# A nanobody against a DUF1450 domain-containing protein

The target was a DUF1450 domain-containing protein from a Bacillota bacterium: MEVLFCRENLAMMGREALEKLMQIDNSPLRIQEVKCIIACSECATHHIARFNGQLVVAETAAELVKEILTLAGLDKN

The starting binder was a 124-residue nanobody: QVQLQESGGGLVQAGGSLRLSCTVSGRTPSDYTNGWFRQAAGKGREFVAAMWSSSDRAYHTDSVKGRFTISKDSAKNTMYLQMNSLKPEDTAVYYCAHRESPAITDNEEYYKNWGQGTQVTVSS

Folding the sequences together gives this model.
Amino acid sequence: MEVLFCRENLAMMGREALEKLMQIDNSPLRIQEVKCIIACSECATHHIARFNGQLVVAETAAELVKEILTLAGLDKN
Amino acid sequence: QVQLQESGGGLVQAGGSLRLSCTVSGRTPSDYTNGWFRQAAGKGREFVAAMWSSSDRAYHTDSVKGRFTISKDSAKNTMYLQMNSLKPEDTAVYYCAHRESPAITDNEEYYKNWGQGTQVTVSS
């Protein structure tokens, strides 16, 4: 399972979502930073990632993490 | 459960404008996202734009950015899609969709409730 972050989005919105996902023990997630995963003028206003090519957009880092874990079947909440 | 109904579709000349409406009934108390998808003949359904329930913020796919604007009127339980500078490529059935999650996704499989669709046809 693959999670892609855009370096520009991380620079503008912070690295919290990436860091929280990286802390998961024995995670099946492959987390990568790429130069540009979307053509998006709003990279400074939303938290954005791609999960297995699927776009995920959230208003907070916590919401982004929760959605990625749900899509991956890793949430127990 | 949540029910959605689109209106406002029709035939319009290229360069023209059209506003779609989606009335939403039967709401839940949880955070949600509502959005628009479209499906051209012979193609899969593609994401257009969506809004968070908790704010007036929105996300638009790149192909419509600057031309389409999603908005809502919470007092009327209605979501809108203002479509300007229409192109023949925008011809499609437009669907409104509801997702019980505070995250927007472009994957239609995660949207629980859908309207029946409204046809938009843009002639050259």
């Amino acid at each position: 399972m693959e999670v892609l972050f855009c370096r520009e989005n991380l620079a503008m919105m912070g690295r919290e979502a990436l860091e929280k996902l990286m802390q998961i023990d024995n995670s099946p997630l492959r987390i990568q930073e790429v130069k540009c995963i979307i053509a998006c003028s709003e990279c400074a206003t939303h938290h954005i990632a791609r999960f297995n090519g699927q776009l995920v957009v959230a208003e907070t880092a916590a919401e982004l993490v929760k959605e990625i874990l749900t899509l991956a079947g890793l949430d127990k909440n | 459960q949540v029910q959605l109904q689109e209106s406002g579709g029709g035939l319009v000349q290229a360069g023209g404008s059209l506003r779609l409406s989606c009335t939403v009934s039967g709401r839940t108390p949880s955070d949600y996202t509502n959005g628009w998808f479209r499906q051209a003949a012979g193609k899969g359904r593609e994401f257009v734009a969506a809004m968070w329930s908790s704010s007036d913020r929105a996300y638009h796919t790149d192909s419509v950015k600057g031309r389409f604007t999603i908005s809502k009127d919470s007092a009327k339980n209605t979501m809108y899609l203002q479509m300007n500078s229409l192109k023949p490529e925008d011809t499609a059935v437009y669907y409104c969709a509801h997702r019980e999650s505070p995250a927007i996704t472009d994957n239609e499989e995660y949207y629980k409730n859908w309207g029946q669709g409204t046809q938009v046809t843009v002639s050259s």

The site on the target spanned strand residues Gln54 to Ala58, nearby Arg50, loops bearing Glu42, His46 and Glu59, and helical residues Glu63, Lys66, Glu67 and Leu71. The binder's CDR2 faced the loops, while its CDR3 ran along the strand and helix.

All structures were computed rather than measured, as was every judgment of whether a change helped, hurt or preserved binding. Numbering is sequential along each chain, not by an antibody scheme. Each step modified the current lead, the best design up to that point.

## CDR2 and the neighboring strand

Against the starting design, S54R/R57K was predicted to leave binding about the same, so the lead stayed. Binder Arg54 traded serine's hydrogen bond to target Glu59 for a salt bridge to target Glu63. Binder Lys57 made only marginal contact, losing arginine's bonds to target Thr45, His46 and Glu59. Gain and loss may have cancelled.

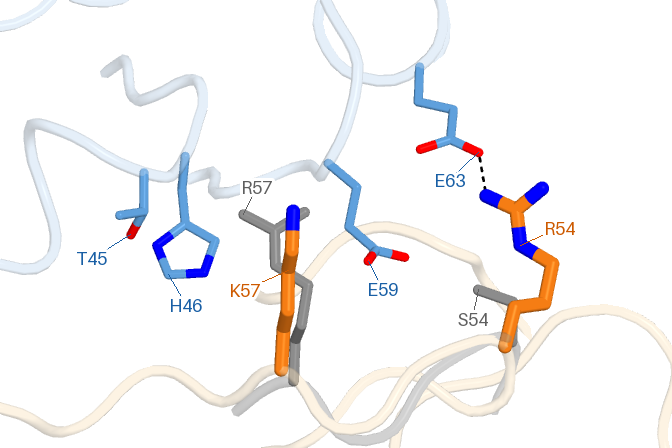
S54R/R57K near target Thr45, His46, Glu59 and Glu63, with old side chains gray, new ones orange and target residues blue. In every panel, a dashed line is a polar contact in that particular model; some don't hold up in repeat predictions, and the text doesn't count them.

Y59L/N107D was worth a look because it greatly impaired predicted binding. Binder Leu59 lay against target Glu42 and Val57 but no longer reached Leu55 as tyrosine had. Binder Asp107 still touched target Gln54 without asparagine's hydrogen bond, and the backbone bond from binder Ala58 to target His46 also vanished. Either change could have been responsible.

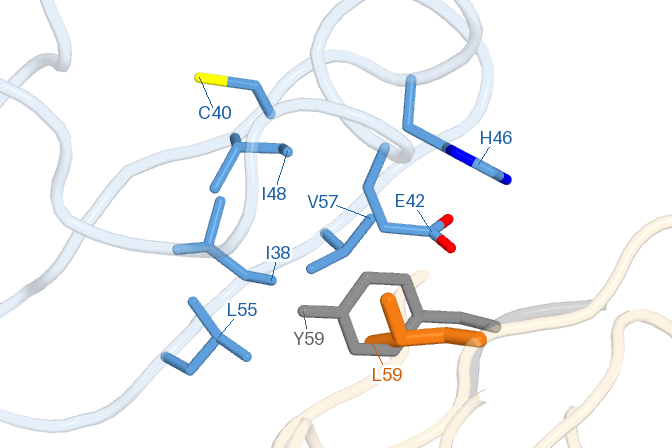
Y59L among target residues including Glu42, His46, Leu55 and Val57.

The D106Y/Y110T variant was expected to bind far less tightly than the current lead. It could not be placed reliably on the target. Binder Asp106 had paired with target Arg50 and bonded to the Leu55 backbone, while binder Tyr110 had rested on target Leu71. Removing the charge and the ring together plausibly left CDR3 poorly anchored.

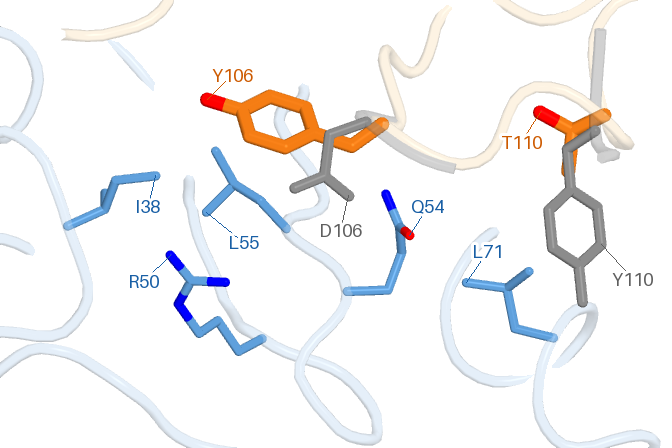
D106Y/Y110T with target Arg50, Gln54, Leu55 and Leu71.

Relative to the current lead, S54N/A58K weakened the modelled association. Binder Lys58 kept the backbone bond to target His46, which needs no particular side chain. Binder Asn54 found no stable partner, so losing serine's bond to target Glu59 was the visible cost.

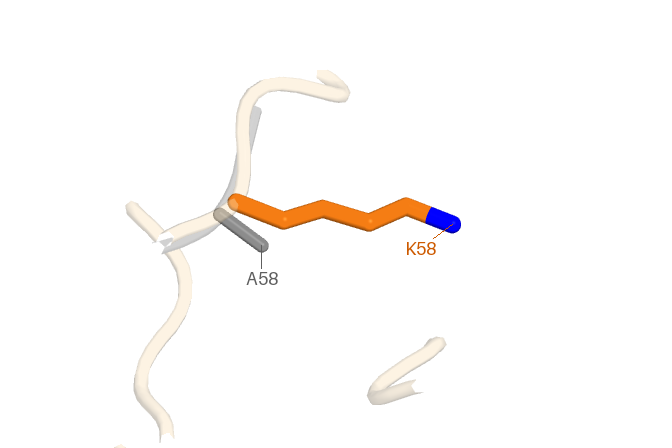
A58K, with no target residue close enough to be drawn.

## The helix around Glu63 and Glu67

P102R was predicted to make a better binder and became the current lead. Binder Pro102 had simply leaned on target Glu63. Arginine kept that packing and added a salt bridge, suggesting that this acidic patch welcomed a positive partner.

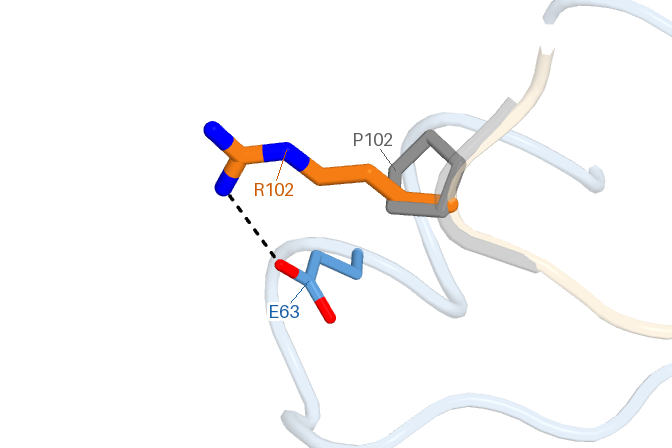
P102R beside target Glu63.

S54K/A103I merited attention because it impaired predicted binding. Binder Ile103 extended alanine's contact with target Glu67 to Ala58 and Glu63. However, binder Ser101 lost its hydrogen bond to that same Glu67, and binder Lys54 gave up serine's bond to target Glu59. Extra packing apparently did not repay the lost polar contacts.

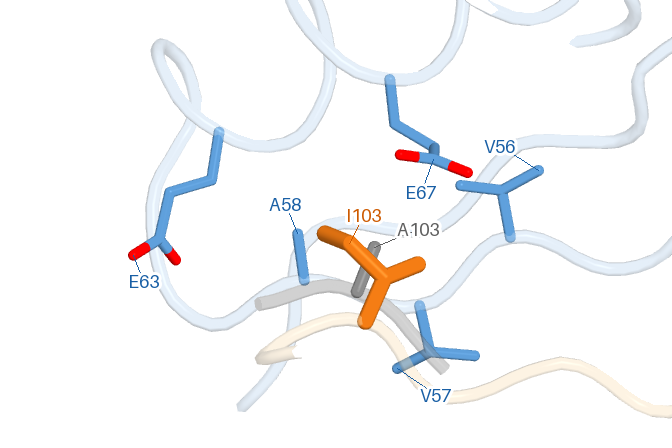
S54K/A103I is shown at A103I, with target Val56, Val57, Ala58, Glu63 and Glu67.

## From His46 along the strand

The W52M/A58N variant was expected to bind much more weakly than the current lead. No dependable bound structure emerged. Binder Trp52 had covered target His46, Val57, Ala58 and Glu59, a surface that flexible methionine may have held less well, although the change at binder position 58 could also have contributed.

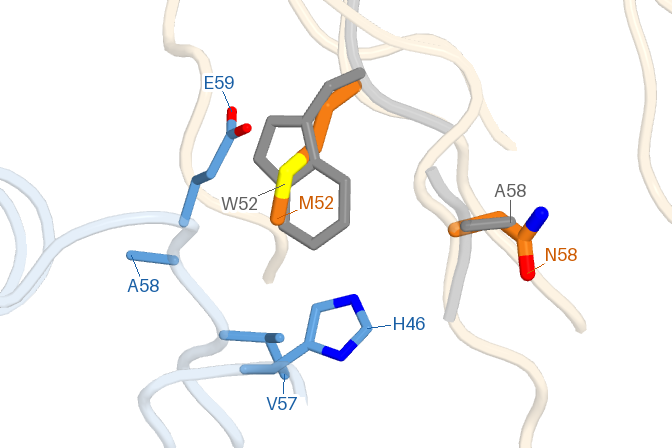
W52M/A58N with target His46, Val57, Ala58 and Glu59.

S55A weakened the computed association relative to the current lead. Binder Ser55 had donated a hydrogen bond to target Glu59, which alanine only grazed. Because this change removed just a hydroxyl, it was good evidence that the bond mattered.

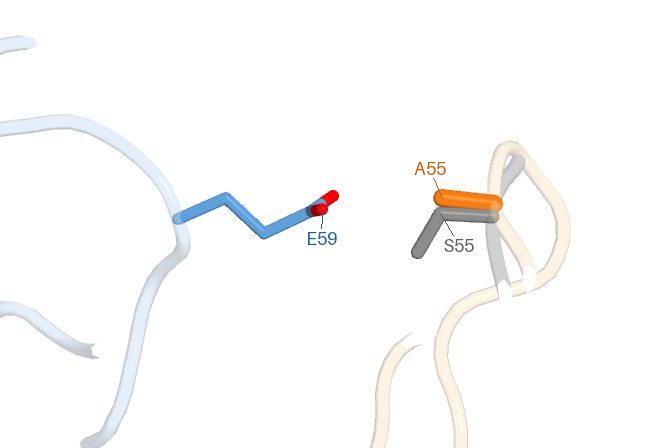
S55A beside target Glu59.

Against the current lead, T105L/N107Q was predicted to give a far poorer binder. Binder Leu105 exchanged threonine's bond to the target Leu55 backbone for packing on target Val56 and Leu71. Binder Gln107 lost the hydrogen bond to target Gln54. Between them, the unchanged Asp106 lost its hold on target Arg50 and Leu55, suggesting that the larger neighbors had displaced the loop.

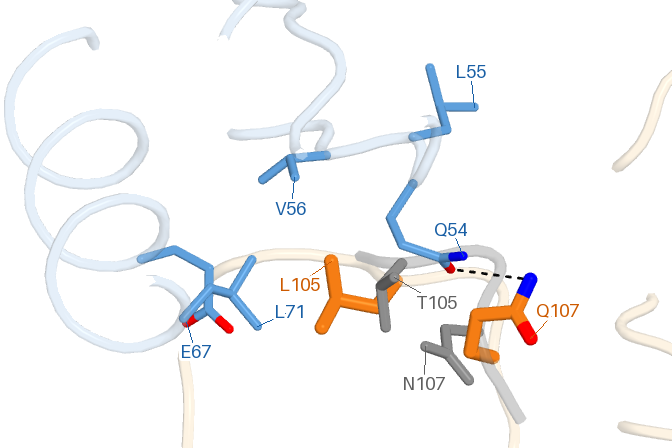
T105L/N107Q with target Gln54, Leu55, Val56, Glu67 and Leu71.

D106G was instructive because it sharply impaired predicted binding. Binder Gly106 bonded to target Leu55 backbone to backbone, but aspartate's packing and its salt bridge to target Arg50 were gone. Binder Asn107 also lost its bond to target Gln54. The aspartate probably both matched a charge and steadied the loop.

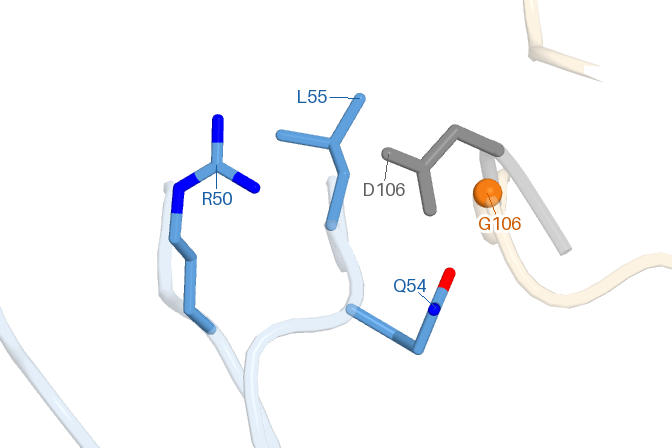
D106G with target Arg50, Gln54 and Leu55.

The W52K/T105M variant was expected to bind far less tightly than the current lead. Its position on the target was left uncertain. It lacked both the binder ring that had lain on target His46 and the hydroxyl suited to bonding the target Leu55 backbone, and their effects could not be separated.

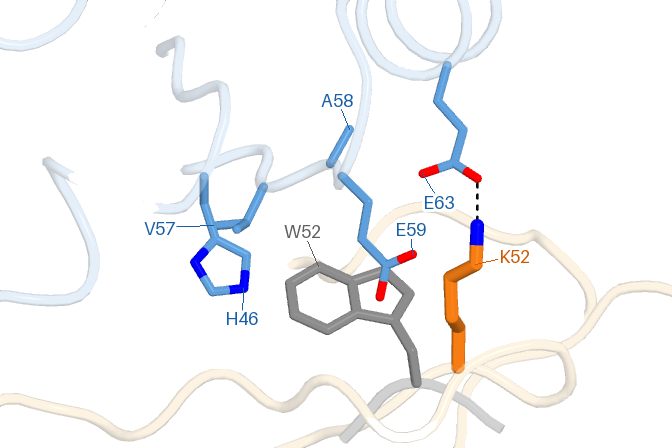
W52K with target His46, Val57, Ala58, Glu59 and Glu63.

Relative to the current lead, W52M/S101K greatly weakened the modelled association. Binder Met52 touched the same target residues as tryptophan, but binder Arg57 lost its bonds to target Thr45 and Glu59. Binder Lys101 scarcely reached target Glu67, to which serine had been hydrogen-bonded. An opposite charge seemed of little use without the geometry to pair.

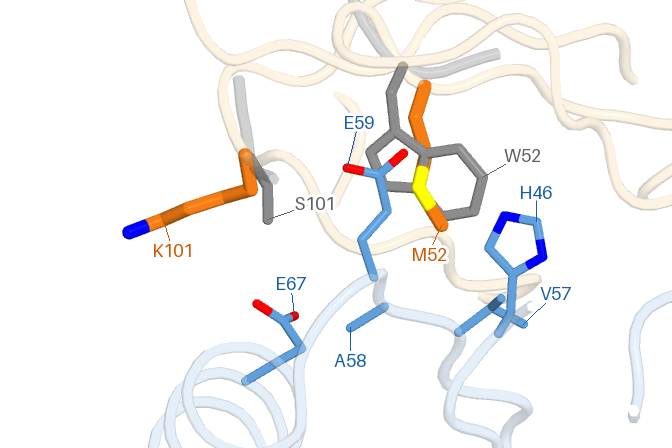
W52M/S101K with target His46, Val57, Ala58, Glu59 and Glu67.

## Glu59, Glu63 and their surroundings

W52Y/R102N was predicted to yield a better binder and took over as the current lead. Binder Tyr52 left target Val57 but kept the other packing and added a hydrogen bond to target His46, which binder Tyr59 now touched too. Binder Asn102 stayed against target Glu63 without the salt bridge. The contacts pointed to tyrosine as the source of the gain, though this step alone could not show it.

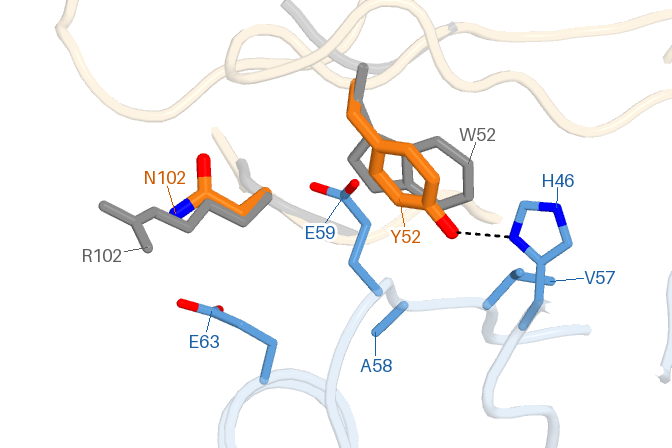
W52Y/R102N with target His46, Val57, Ala58, Glu59 and Glu63.

D31R/Y110Q was worth a look because it improved predicted binding, and both changes were carried forward. In CDR1, Asp31 had only brushed target Lys66. Arg31 packed against that lysine despite their like charges and formed a salt bridge with target Glu63, from which binder Asn102 withdrew. Binder Gln110 kept tyrosine's contact with target Leu71 but not with Gln54. The salt bridge was a plausible explanation, but neither change was tested alone.

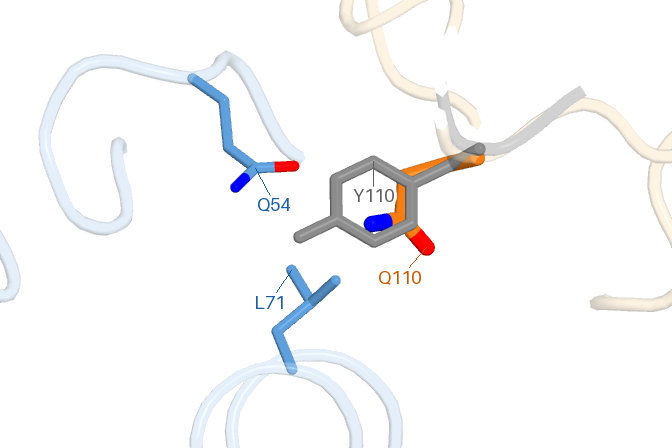
Y110Q with target Gln54 and Leu71.

The N102R variant was expected to bind about as well as the current lead, and was not kept. Binder Arg102 restored packing and a salt bridge at target Glu63, while binder Arg57 lost its packing on target Glu59. With binder Arg31 already serving Glu63, another arginine may have been redundant.

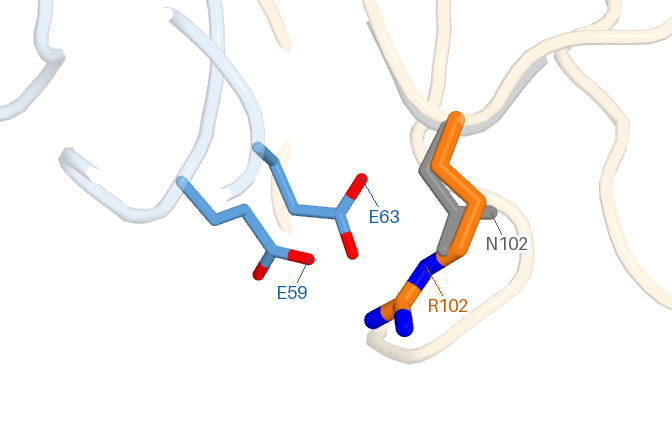
N102R with target Glu59 and Glu63.

Relative to the current lead, R57H/Y59L weakened the computed association. Binder His57 hydrogen-bonded to target Glu59 but lacked arginine's salt bridge and its bond to the target Thr45 backbone. Binder Leu59 lost tyrosine's contacts with target His46 and Leu55. Both smaller side chains seemed to cover too little of the site.

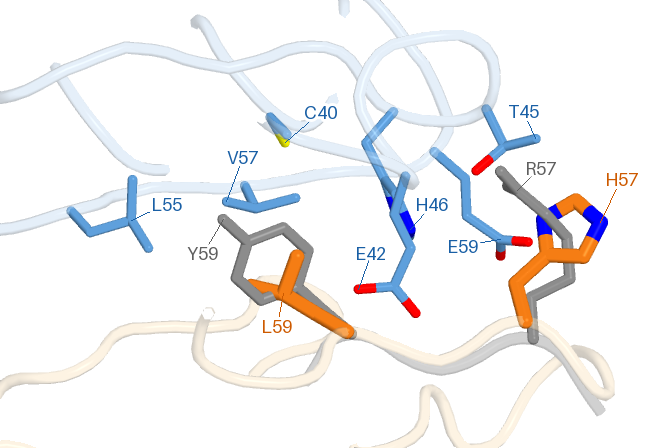
R57H/Y59L with target residues including Glu42, Thr45, His46, Leu55 and Glu59.

Against the current lead, Y52W was predicted to make a poorer binder. Binder Trp52 regained target Val57 but lost the hydrogen bond to target His46. Binder Tyr59 also left that histidine, and binder His60 lost its backbone bond to target Glu42. This reversal isolated tyrosine's advantage, probably its combination of a ring and a well-placed hydroxyl.

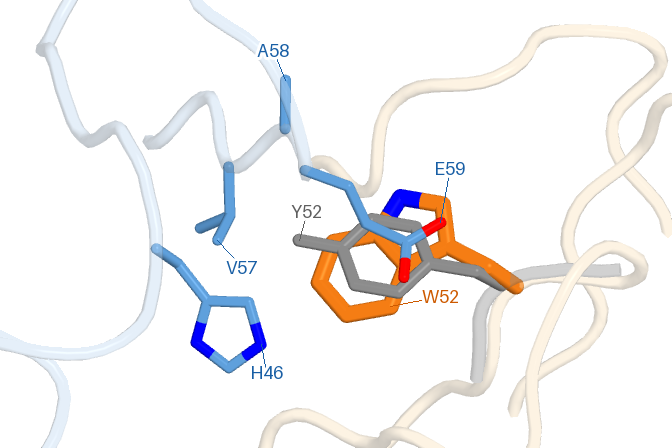
Y52W with target His46, Val57, Ala58 and Glu59.

R99Y was of interest because it left predicted binding essentially unmoved, and the lead stayed. Binder Tyr99 replaced arginine's salt bridge to target Glu67 with a hydrogen bond and packing, while binder Asn102 gained a bond to target Glu63. These contacts may have made up for the lost charge.

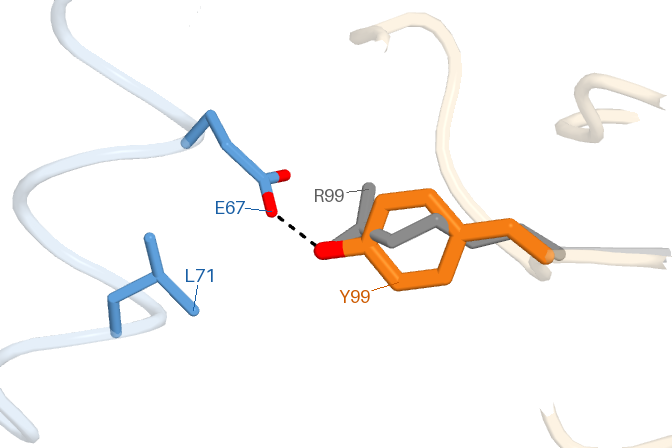
R99Y with target Glu67 and Leu71.

## The resulting complex

The best design carried D31R/W52Y/P102N/Y110Q. It was predicted to bind far better than the starting nanobody, with a confidently modelled interface.

Its sequence was: QVQLQESGGGLVQAGGSLRLSCTVSGRTPSRYTNGWFRQAAGKGREFVAAMYSSSDRAYHTDSVKGRFTISKDSAKNTMYLQMNSLKPEDTAVYYCAHRESNAITDNEEQYKNWGQGTQVTVSS

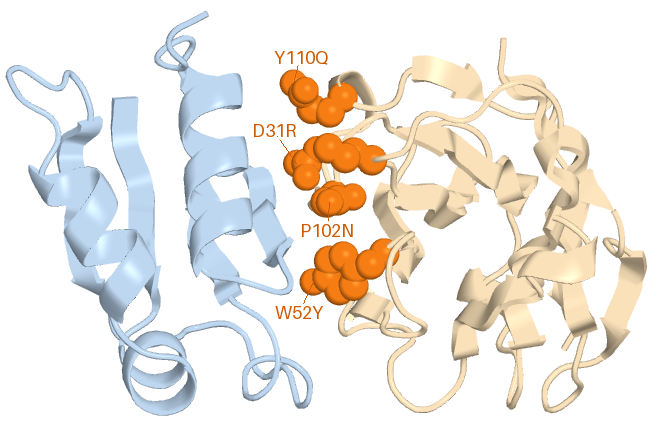
The whole final complex, with the target pale blue, the binder pale orange and side chains that differ from the start as orange spheres.

## What this target wants from a binder

Along the target strand, the predictions favored backbone pairing between binder Ile104 and target Val57, followed by short polar side chains. Binder Thr105 bonded to the target Leu55 backbone, Asp106 paired with target Arg50, and Asn107 bonded to target Gln54. The support was most direct for Asp106.

Around target His46 and Glu59, they favored tyrosine at binder position 52 and a hydroxyl at 55. Paired changes also suggested keeping binder Ser54, Arg57 and Tyr59.

On the helix, target Glu63 appeared to want a positive partner, from binder position 31 or 102, with no evident gain from both. Target Glu67 was served by binder Ser101 and by either arginine or tyrosine at 99.

The predictions argued against removing the charge at binder position 106, losing the ring at 52, or trading short hydrogen-bonding side chains for bulk. Lysine never featured in a predicted improvement, even on this acidic surface, so a charge seemed useful only where it could reach its partner.